# Reworking a minibinder for a plant dienoyl-CoA reductase

The starting design is a 64-residue minibinder with two helices and a strand between them. The strand pairs with a strand of the target, 2,4-dienoyl-CoA reductase [(3E)-enoyl-CoA-producing] from commelinids, while the helices cover largely hydrophobic patches on either side.

Target sequence: MATESPFRADVLKGKAALVTGGGSGICFEIAAQLARHGAHVAIMGRRREVLDKAVAALRSEGLRAVGFQGDVRNQEDAARVLASTVEHFGKLDILVNGAAGNFLASPEDLTPKGFRTGA

Starting design: NDYEYSSQFVKMVQEYLGDREDFFILTVPLDPTEEEEKKAFRKLYRYIKKVEEEEERKEKEESN

Structure prediction before any mutation:
């Protein structure tokens, strides 16, 4: 598994990353890749139990990960998690923006404002 | 709406970081297709390659 990457395992040493939606799916896979290349990774997620499992999985591989609970769709949560991440790592270099709020999740959001339905 | 929240978060991060030019942002679509997943990893590996090249350049400068 480590031999499949074309890069050194420590190429991202000293980098700090925040991954929203990193508790599952492709964003978790991206978080794992960042950590396997030496980055410190903070994962943001709404549900504590999902977040804790994801962090534990990364740590079981010997990787450097922390979790910050929050809902990226809530501006106060987002600001708090961003600040906590920077405080914890002393910096931020990488943002992976992949939470459910990243996309138009409801037909109402797709239809009326700034988007014309074609005929 | 959910799209607006995602855009606002990216703006918040960019405002926090100010004039940094070495900051990397990767946005991943919800429920991505296989093609969208491949694009996301390609962008990630391109970023990693840039970092590797910068570290090699710094190492040469230090040895001069």
């Amino acid at each position: 598994m480590a031999t499949e990457s074309p890069f050194r395992a420590d190429v991202l040493k000293g980098k700090a990353a925040l991954v929203t939606g990193g508790g599952s799916g492709i964003c978790f896979e991206i978080a794992a890749q960042l950590a396997r290349h030496g980055a410190h990774v903070a994962i943001m997620g709404r549900r504590r139990e999902v977040l804790d499992k994801a962090v534990a999985a990364l740590r079981s591989e010997g990787l450097r990960a922390v979790g910050f609970q929050g809902d990226v769709r809530n501006q106060e949560d987002a600001a708090r998690v961003l600040a906590s991440t920077v405080e914890h790592f002393g910096k931020l270099d990488i943002l992976v923006n992949g939470a459910a709020g990243n996309f138009l999740a409801s037909p109402e959001d797709l239809t009326p404002k700034g988007f014309r339905t074609g005929a | 709406n959910d799209y607006e929240y995602s855009s606002q978060f990216v703006k918040m991060v960019q405002e926090y970081l100010g004039d940094r030019e070495d900051f990397f942002i990767l946005t991943v679509p919800l429920d991505p297709t296989e093609e969208e997943e491949k694009k996301a990893f390609r962008k990630l590996y391109r970023y990693i390659k840039k970092v590797e090249e910068e570290e090699e350049r710094k190492e040469k400068e230090e040895s001069n």

All structures and outcomes here are computational predictions, untested by experiment.

The binder's Phe24, Leu26 and Val28 form backbone hydrogen bonds along target Asp93, Leu95 and Asn97. Its first helix presents Phe9, Met12 and Val13, and its second presents Phe41, Leu44 and Ile48. This is the initial working design, and a variant replaces it only when predicted to be better.

## p.Tyr5Asn and p.Lys49Ile

Does this pair of substitutions loosen the binder's hold? No, the predicted hold is about the same.

In the first helix, Asn5 rests against target Arg73 as tyrosine did. In the second, Ile49 takes over lysine's contact with target Phe7. Neither contact seems to need the original side chain.

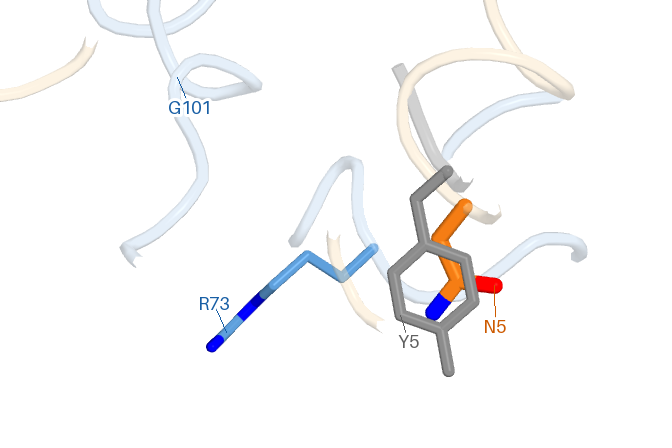
The p.Tyr5Asn site, with the old side chain gray, the new one orange, and target Arg73 and Gly101 blue. Only one of the repeated predictions is pictured each time, with dashes for its possible hydrogen bonds; the discussion ignores those that don't recur across predictions.

## p.Ile25Val, p.Pro29Asp, p.Tyr47Glu and p.Val51Ile

Where does this variant land relative to the working design? On par, by prediction.

Val25 on the strand still meets target Leu95, and loop position 29 stays peripheral. In the second helix, Glu47 gives up target Ile94, while Ile51 reaches it in place of target Lys15, possibly compensating.

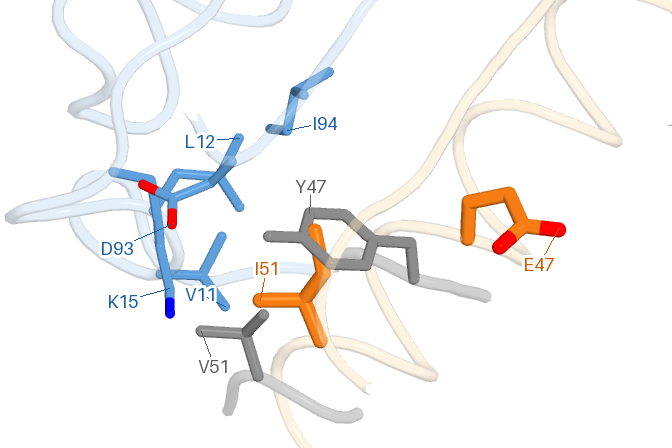
Substitutions p.Val51Ile and p.Tyr47Glu, with target Leu12, Lys15 and Ile94.

## p.Tyr3His, p.Leu26Met, p.Tyr47His and p.Glu52Gly

Do these substitutions improve affinity? No, computed affinity is steady.

Met26, still hydrophobic, keeps the strand's backbone bonds and its contact with target Val96, though it loses target Ile30. His3 settles against target Phe103, while His47 and Gly52 only graze their former partners.

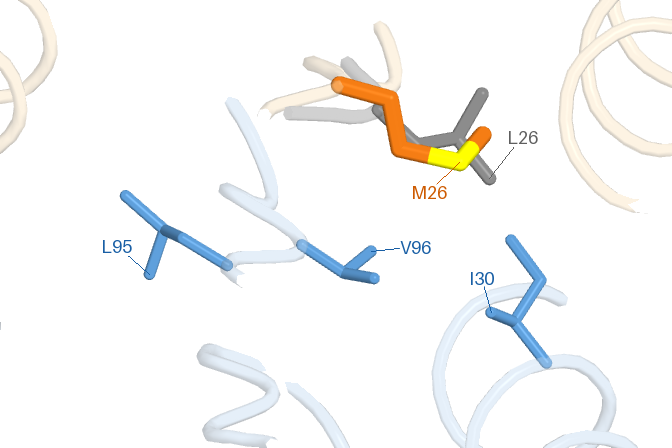
Substitution p.Leu26Met, with target Ile30, Leu95 and Val96.

## p.Tyr16Trp, p.Phe24Tyr, p.Tyr47Arg and p.Glu56Lys

Will this set let the binder engage more strongly? No, it is predicted to engage less strongly.

Trp16 in the first helix loses target Val86, and both Tyr24 and Arg47 lose target Ile94. Position 56 stays off the interface. Since Tyr47 was replaceable earlier, positions 16 and 24 are likelier causes, though neither is isolated.

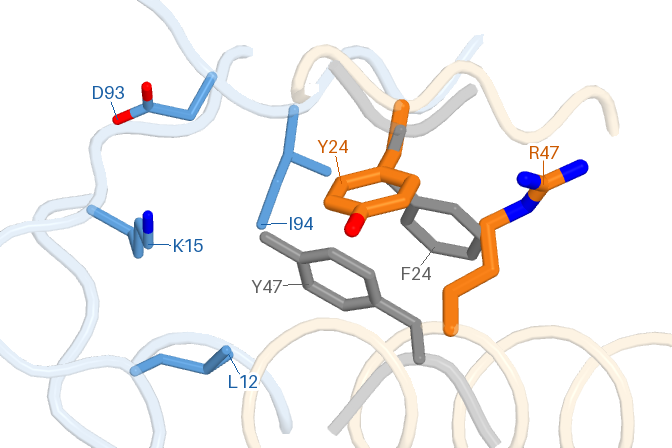
Substitutions p.Phe24Tyr and p.Tyr47Arg, with target Lys15, Asp93 and Ile94.

## p.Tyr3Glu, p.Arg20Ala, p.Leu30Arg and p.Glu52Tyr

Does this variant lose affinity? No, modelled affinity is preserved.

In the loop before the strand, Ala20 gives up arginine's salt bridge to target Asp93 and hydrogen bond to target Leu92. Arg30 moves from target Phe103 to Gly101, Glu3 picks up that phenylalanine, and Tyr52 adds target Arg8. The bridge is either dispensable or offset.

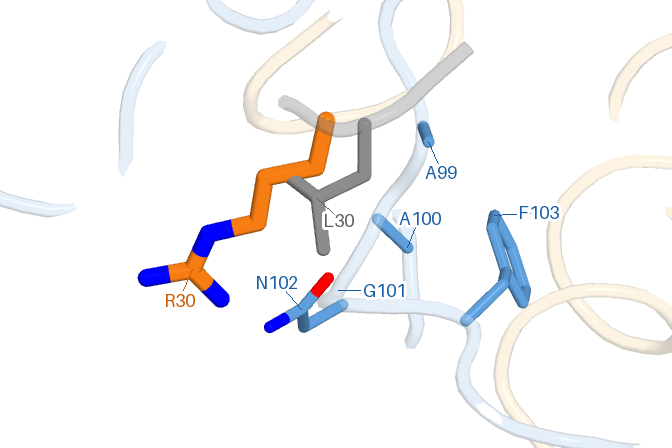
Substitution p.Leu30Arg, with target Gly101, Asn102 and Phe103.

## p.Asp2Met and p.Ile25Leu

Do these two weaken the hold on the target? No, the predicted hold becomes firmer, and this variant becomes the working design.

The contacts do not explain why. Met2, at the start of the first helix, loses aspartate's salt bridge to target Arg73 and finds no lasting partner. Leu25 touches target Leu95 just as isoleucine did. Either substitution could be responsible.

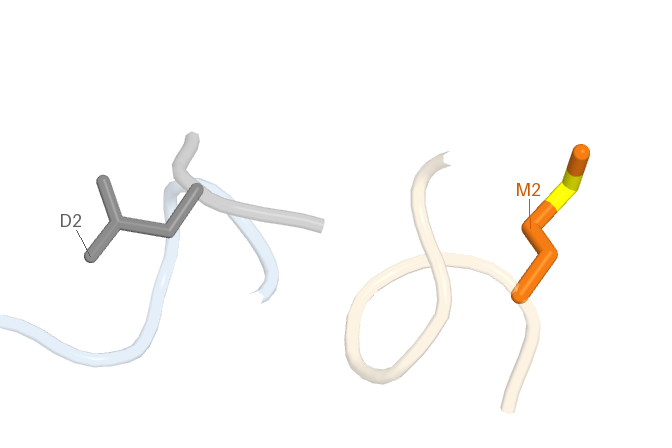
Substitution p.Asp2Met, with the old binder laid onto the new pose and no target residue near enough to draw.

## p.Phe9Leu, p.Leu17Trp, p.Leu25Met and p.Lys49Leu

How does this variant compare with the new working design? It is predicted to be level.

Leu9 stays in the first helix's pocket, losing target Thr20 and Leu95 but gaining target Leu82. The bulky Trp17 spreads onto target Leu82 and Val86 as Tyr16 leaves them, which looks like an even trade. Met25 and Leu49 keep the existing contacts.

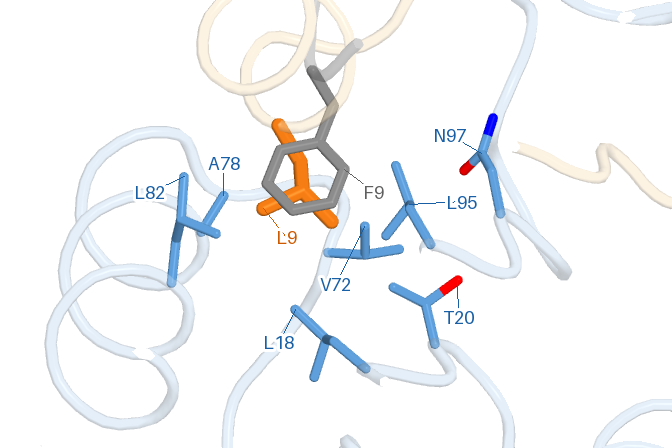
Substitution p.Phe9Leu, with target Leu18, Val72, Ala78 and Leu82.

## p.Arg20Tyr, p.Phe23Ile, p.Phe24Met and p.Glu52Lys

Is affinity any better with these substitutions? No, predicted affinity drops.

The Phe23 ring lies across target Leu92 through Leu95, whereas Ile23 reaches only target Ile94. Tyr20 loses arginine's polar links, Met24 keeps the strand contacts, and Lys52 meets target Phe7. Because Arg20 was replaceable before, reduced packing at 23 is a plausible cause.

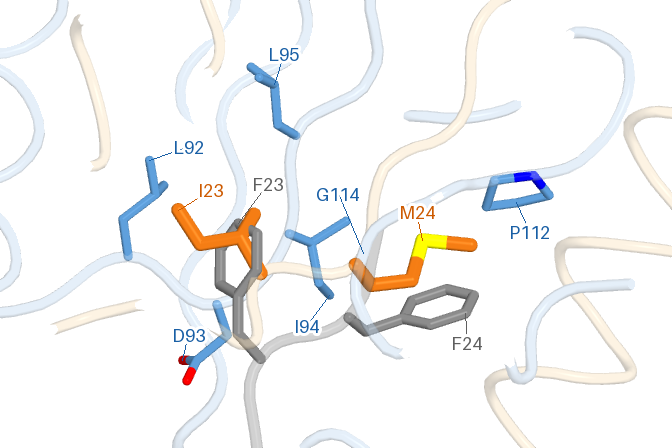
Substitutions p.Phe23Ile and p.Phe24Met, with target Leu92 through Leu95.

## p.Leu30Ala and p.Asp31Asn

Does this pair cost affinity? No, it is expected to be preserved.

Both sit in the loop after the strand. Ala30 nestles against target Gly101, which leucine only brushed, and position 31 has no stable partner either way. These side chains appear to contribute little.

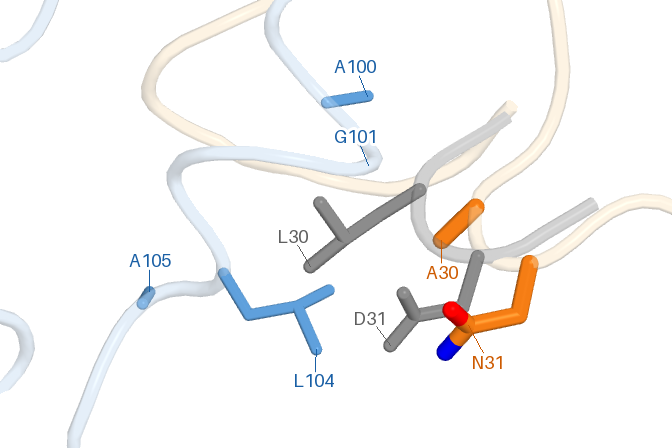
Substitutions p.Leu30Ala and p.Asp31Asn, with target Ala100 and Gly101.

## p.Gln8Ile, p.Phe24Ile, p.Val28Lys and p.Glu37Met

Do these substitutions reduce the binder's hold? Yes, the predicted hold is greatly reduced.

The binder can no longer be placed reliably, so its new contacts are unknown. Previously, Gln8 bonded to target Gln75, Phe24 covered target Ile94, Glu37 touched target Ile26, and Val28 lay against target Ile26 and Cys27. Putting charged lysine into that last, nonpolar spot is one possible cause.

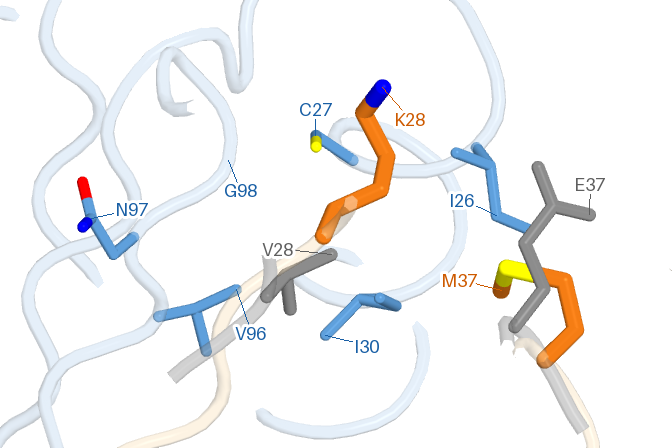
Substitutions p.Val28Lys and p.Glu37Met, with target Ile26, Cys27 and Asn97.

## p.Gln8Arg, p.Phe41Tyr, p.Ile48Phe and p.Lys60Arg

Will the binder engage more strongly with this set? Yes, it is predicted to, and all four substitutions join the working design.

In the second helix, Tyr41 keeps its ring against target Ile26 and Ile30 and adds a hydrogen bond to target Glu29. The larger Phe48 trades target Val11 for Leu34 while retaining target Phe7, Leu12 and His37. Arg8 loses the bond to target Gln75, and position 60 stays free. That points to 41 or 48, without separating them.

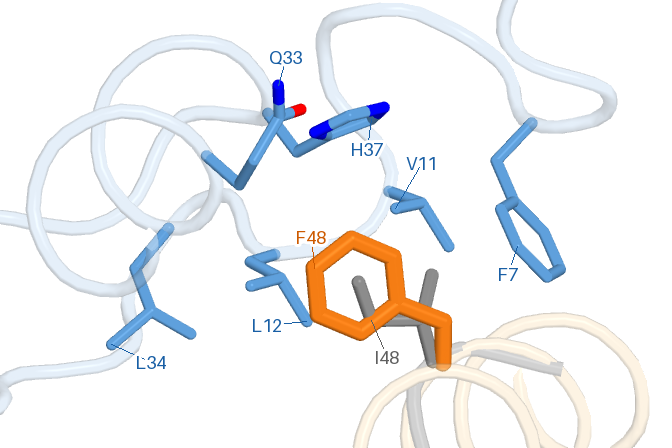
Substitution p.Ile48Phe, with target Phe7, Leu12, Leu34 and His37.

## p.Val28Glu and p.Leu30Phe

Where does this variant stand against the working design? Below it, in the prediction.

Glu28 keeps the backbone bond to target Asn97, loses the one to target Ala99, and shifts from target Cys27 to Ile26. Phe30 gains target Gly101 and Asn102. Position 30 has tolerated other changes, so charge at 28 again looks unwelcome.

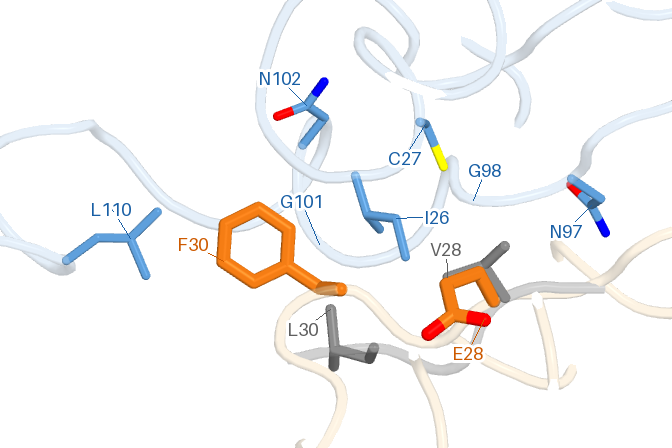
Substitutions p.Val28Glu and p.Leu30Phe, with target Ile26, Cys27, Gly101 and Asn102.

## p.Tyr5Trp and p.Val13Tyr

Do these larger side chains improve affinity? No, computed affinity falls.

Both first-helix residues touch more: Trp5 adds target Val72 and Ala99, and Tyr13 adds target Leu18 and Leu92. However, Ser6 loses its hydrogen bond to target Asn97, and Leu26 leaves target Ile30. The extra bulk may keep the binder from seating closely.

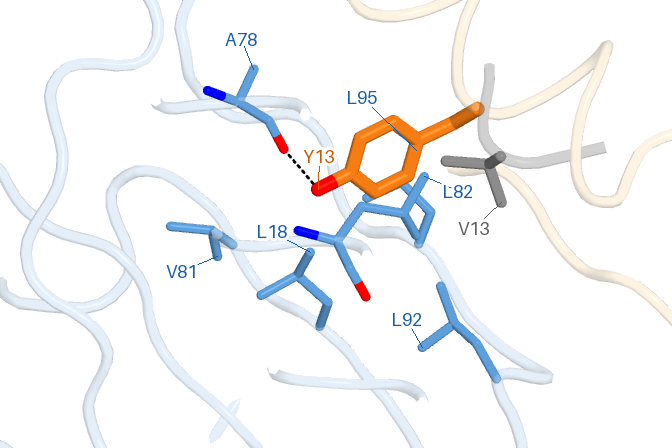
Substitution p.Val13Tyr, with target Leu18, Leu82, Leu92 and Leu95.

## p.Ser6Leu, p.Phe9Ile, p.Arg20His and p.Tyr45Thr

Does this variant lose affinity? Yes, the predicted loss is large.

Ile9 only skims the pocket that phenylalanine filled, and Leu6 loses the hydrogen bond to target Asn97. His20 retains just a hydrogen bond to target Asp93, and Thr45 keeps target Phe7 but not Pro6. A poorly anchored first helix is a likely explanation.

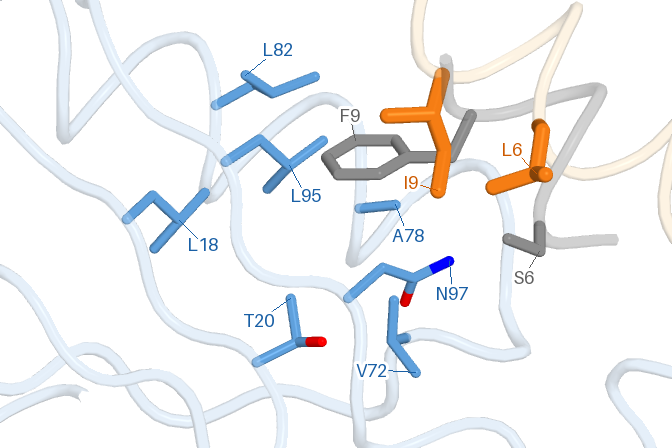
Substitutions p.Phe9Ile and p.Ser6Leu, with target Leu82, Leu95 and Asn97.

## p.Phe9Leu and p.Leu26Ala

Does this pair loosen the hold? Yes, the modelled hold is reduced.

Ala26 preserves the backbone pairing but no longer reaches target Ile30 or Val96. Leu9 loses target Leu18 and Thr20. Leucine at 9 was tolerated earlier, albeit with different companions, so suspicion falls mainly on the shortened side chain at 26.

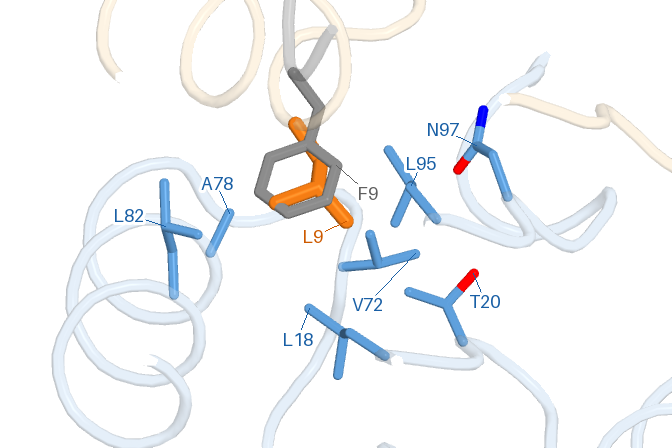
Substitution p.Phe9Leu, with target Leu18, Thr20, Val72 and Leu95.

## p.Tyr5Phe, p.Tyr16Phe, p.Arg20Gln and p.Phe23Trp

Where does this set leave the binder? On par with the working design, as computed.

Phe5 and Phe16 keep their contacts, suggesting that the tyrosine hydroxyls are unnecessary. Gln20 loses the salt bridge but still bonds to the backbone of target Leu92. Trp23 covers target Asp93 and Leu95, so another aromatic ring seems acceptable there.

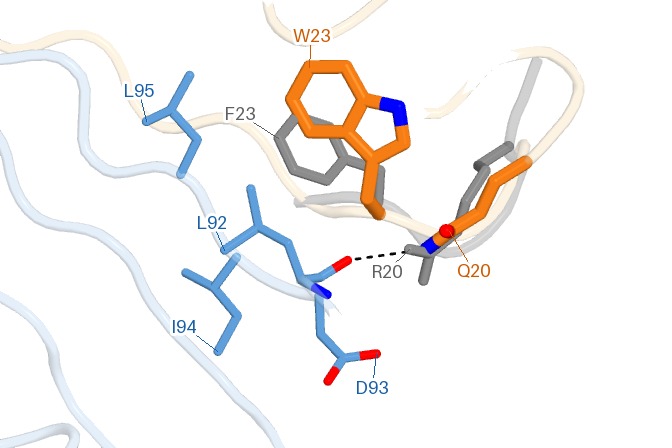
Substitutions p.Phe23Trp and p.Arg20Gln, with target Leu92 through Leu95.

## p.Leu26Tyr and p.Phe48Met

Will these two strengthen engagement? No, predicted engagement is far weaker.

Tyr26 keeps its backbone bonds but loses target Ile30 and Val96, Met48 loses target Leu34, and the binder shifts position. Tyrosine may be too bulky or polar for the space leucine filled, though Met48 could share the blame.

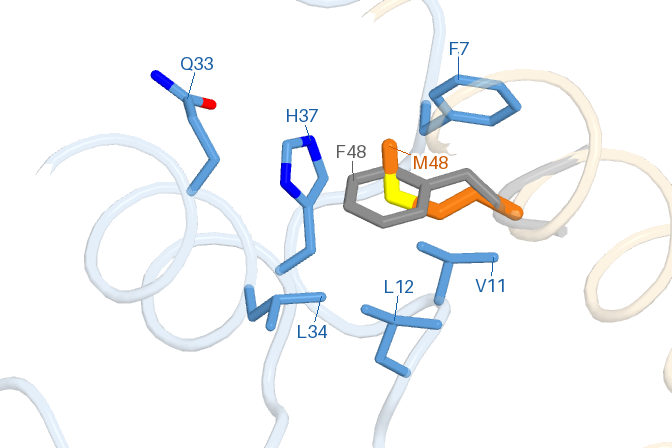
Substitution p.Phe48Met, with target Phe7, Leu12, Leu34 and His37.

## p.Leu26Lys, p.Leu30Gln, p.Tyr41Thr and p.Phe48Val

Is affinity lost in this variant? Yes, computed affinity falls sharply.

Lys26 loses target Ile30 and Val96, Thr41 has no lasting contact, and Val48 falls short of target Leu34 and His37. Gln30 stays marginal. The binder shifts although the backbone bonds at 26 survive, suggesting that strand pairing needs hydrophobic packing around it.

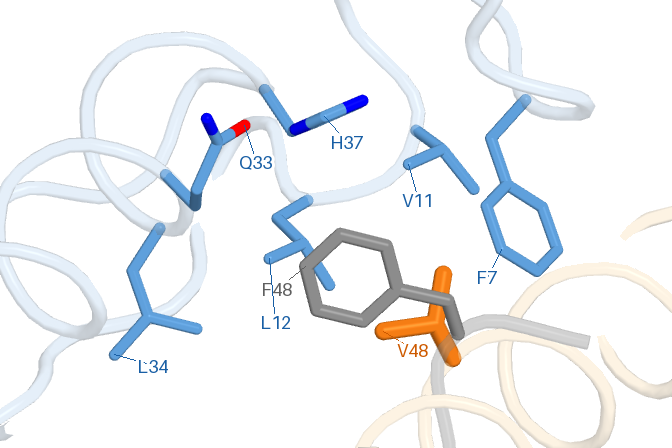
Substitution p.Phe48Val, with target Phe7, Val11, Leu34 and His37.

## p.Met2Leu, p.Asp31Ser, p.Glu52Arg and p.Glu59Leu

Do these substitutions weaken the hold? No, the predicted hold is essentially unaffected.

Leu2 finds target Arg73 and Ala100, while Ser31 remains unengaged. Along the second helix, Arg52 loses target Val11, and Leu59 gives up a salt bridge to target Arg8. These changes at the rim may be minor or may cancel out.

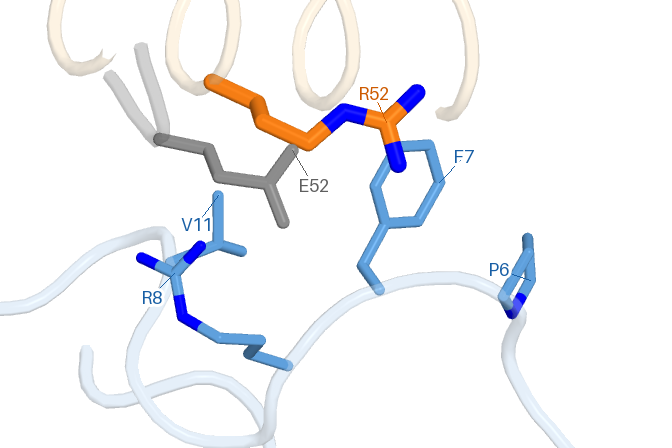
Substitution p.Glu52Arg, with target Phe7, Arg8 and Val11.

## The resulting design

The best design overall carries p.Asp2Met and p.Ile25Leu, together with p.Gln8Arg, p.Phe41Tyr, p.Ile48Phe and p.Lys60Arg.

Final sequence: NMYEYSSRFVKMVQEYLGDREDFFLLTVPLDPTEEEEKKAYRKLYRYFKKVEEEEERKEREESN

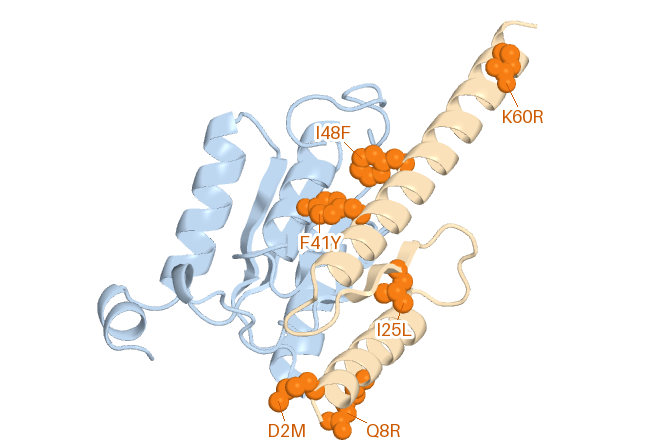
The whole final complex, with the target pale blue, the binder pale orange, and side chains that differ from the start as orange spheres.

## What this target wants from a binder

The predictions favor a strand paired along target Asp93 to Ala99, with well-fitted hydrophobic side chains on both sides. Because substitutions always came in groups, preferences at single positions are inferences.

On the binder's strand, the favored residues are leucine or methionine at 26, reaching target Val96, and uncharged valine at 28. An aromatic ring suits neighboring position 23, and Phe24 is worth keeping, since every variant replacing it fares worse. The first helix does well with Ser6, compact Val13 and pocket-filling Phe9, where leucine is sometimes tolerated. The second does best with Tyr41 bonding to target Glu29 and Phe48 among target Phe7, Leu12, Leu34 and His37.

Binder positions 3, 31 and 49 look permissive, and no salt bridge tested appears essential. The predictions argue against charge at 26 or 28, alanine or tyrosine at 26, added bulk at 5 and 13 together, and smaller side chains at 41 and 48.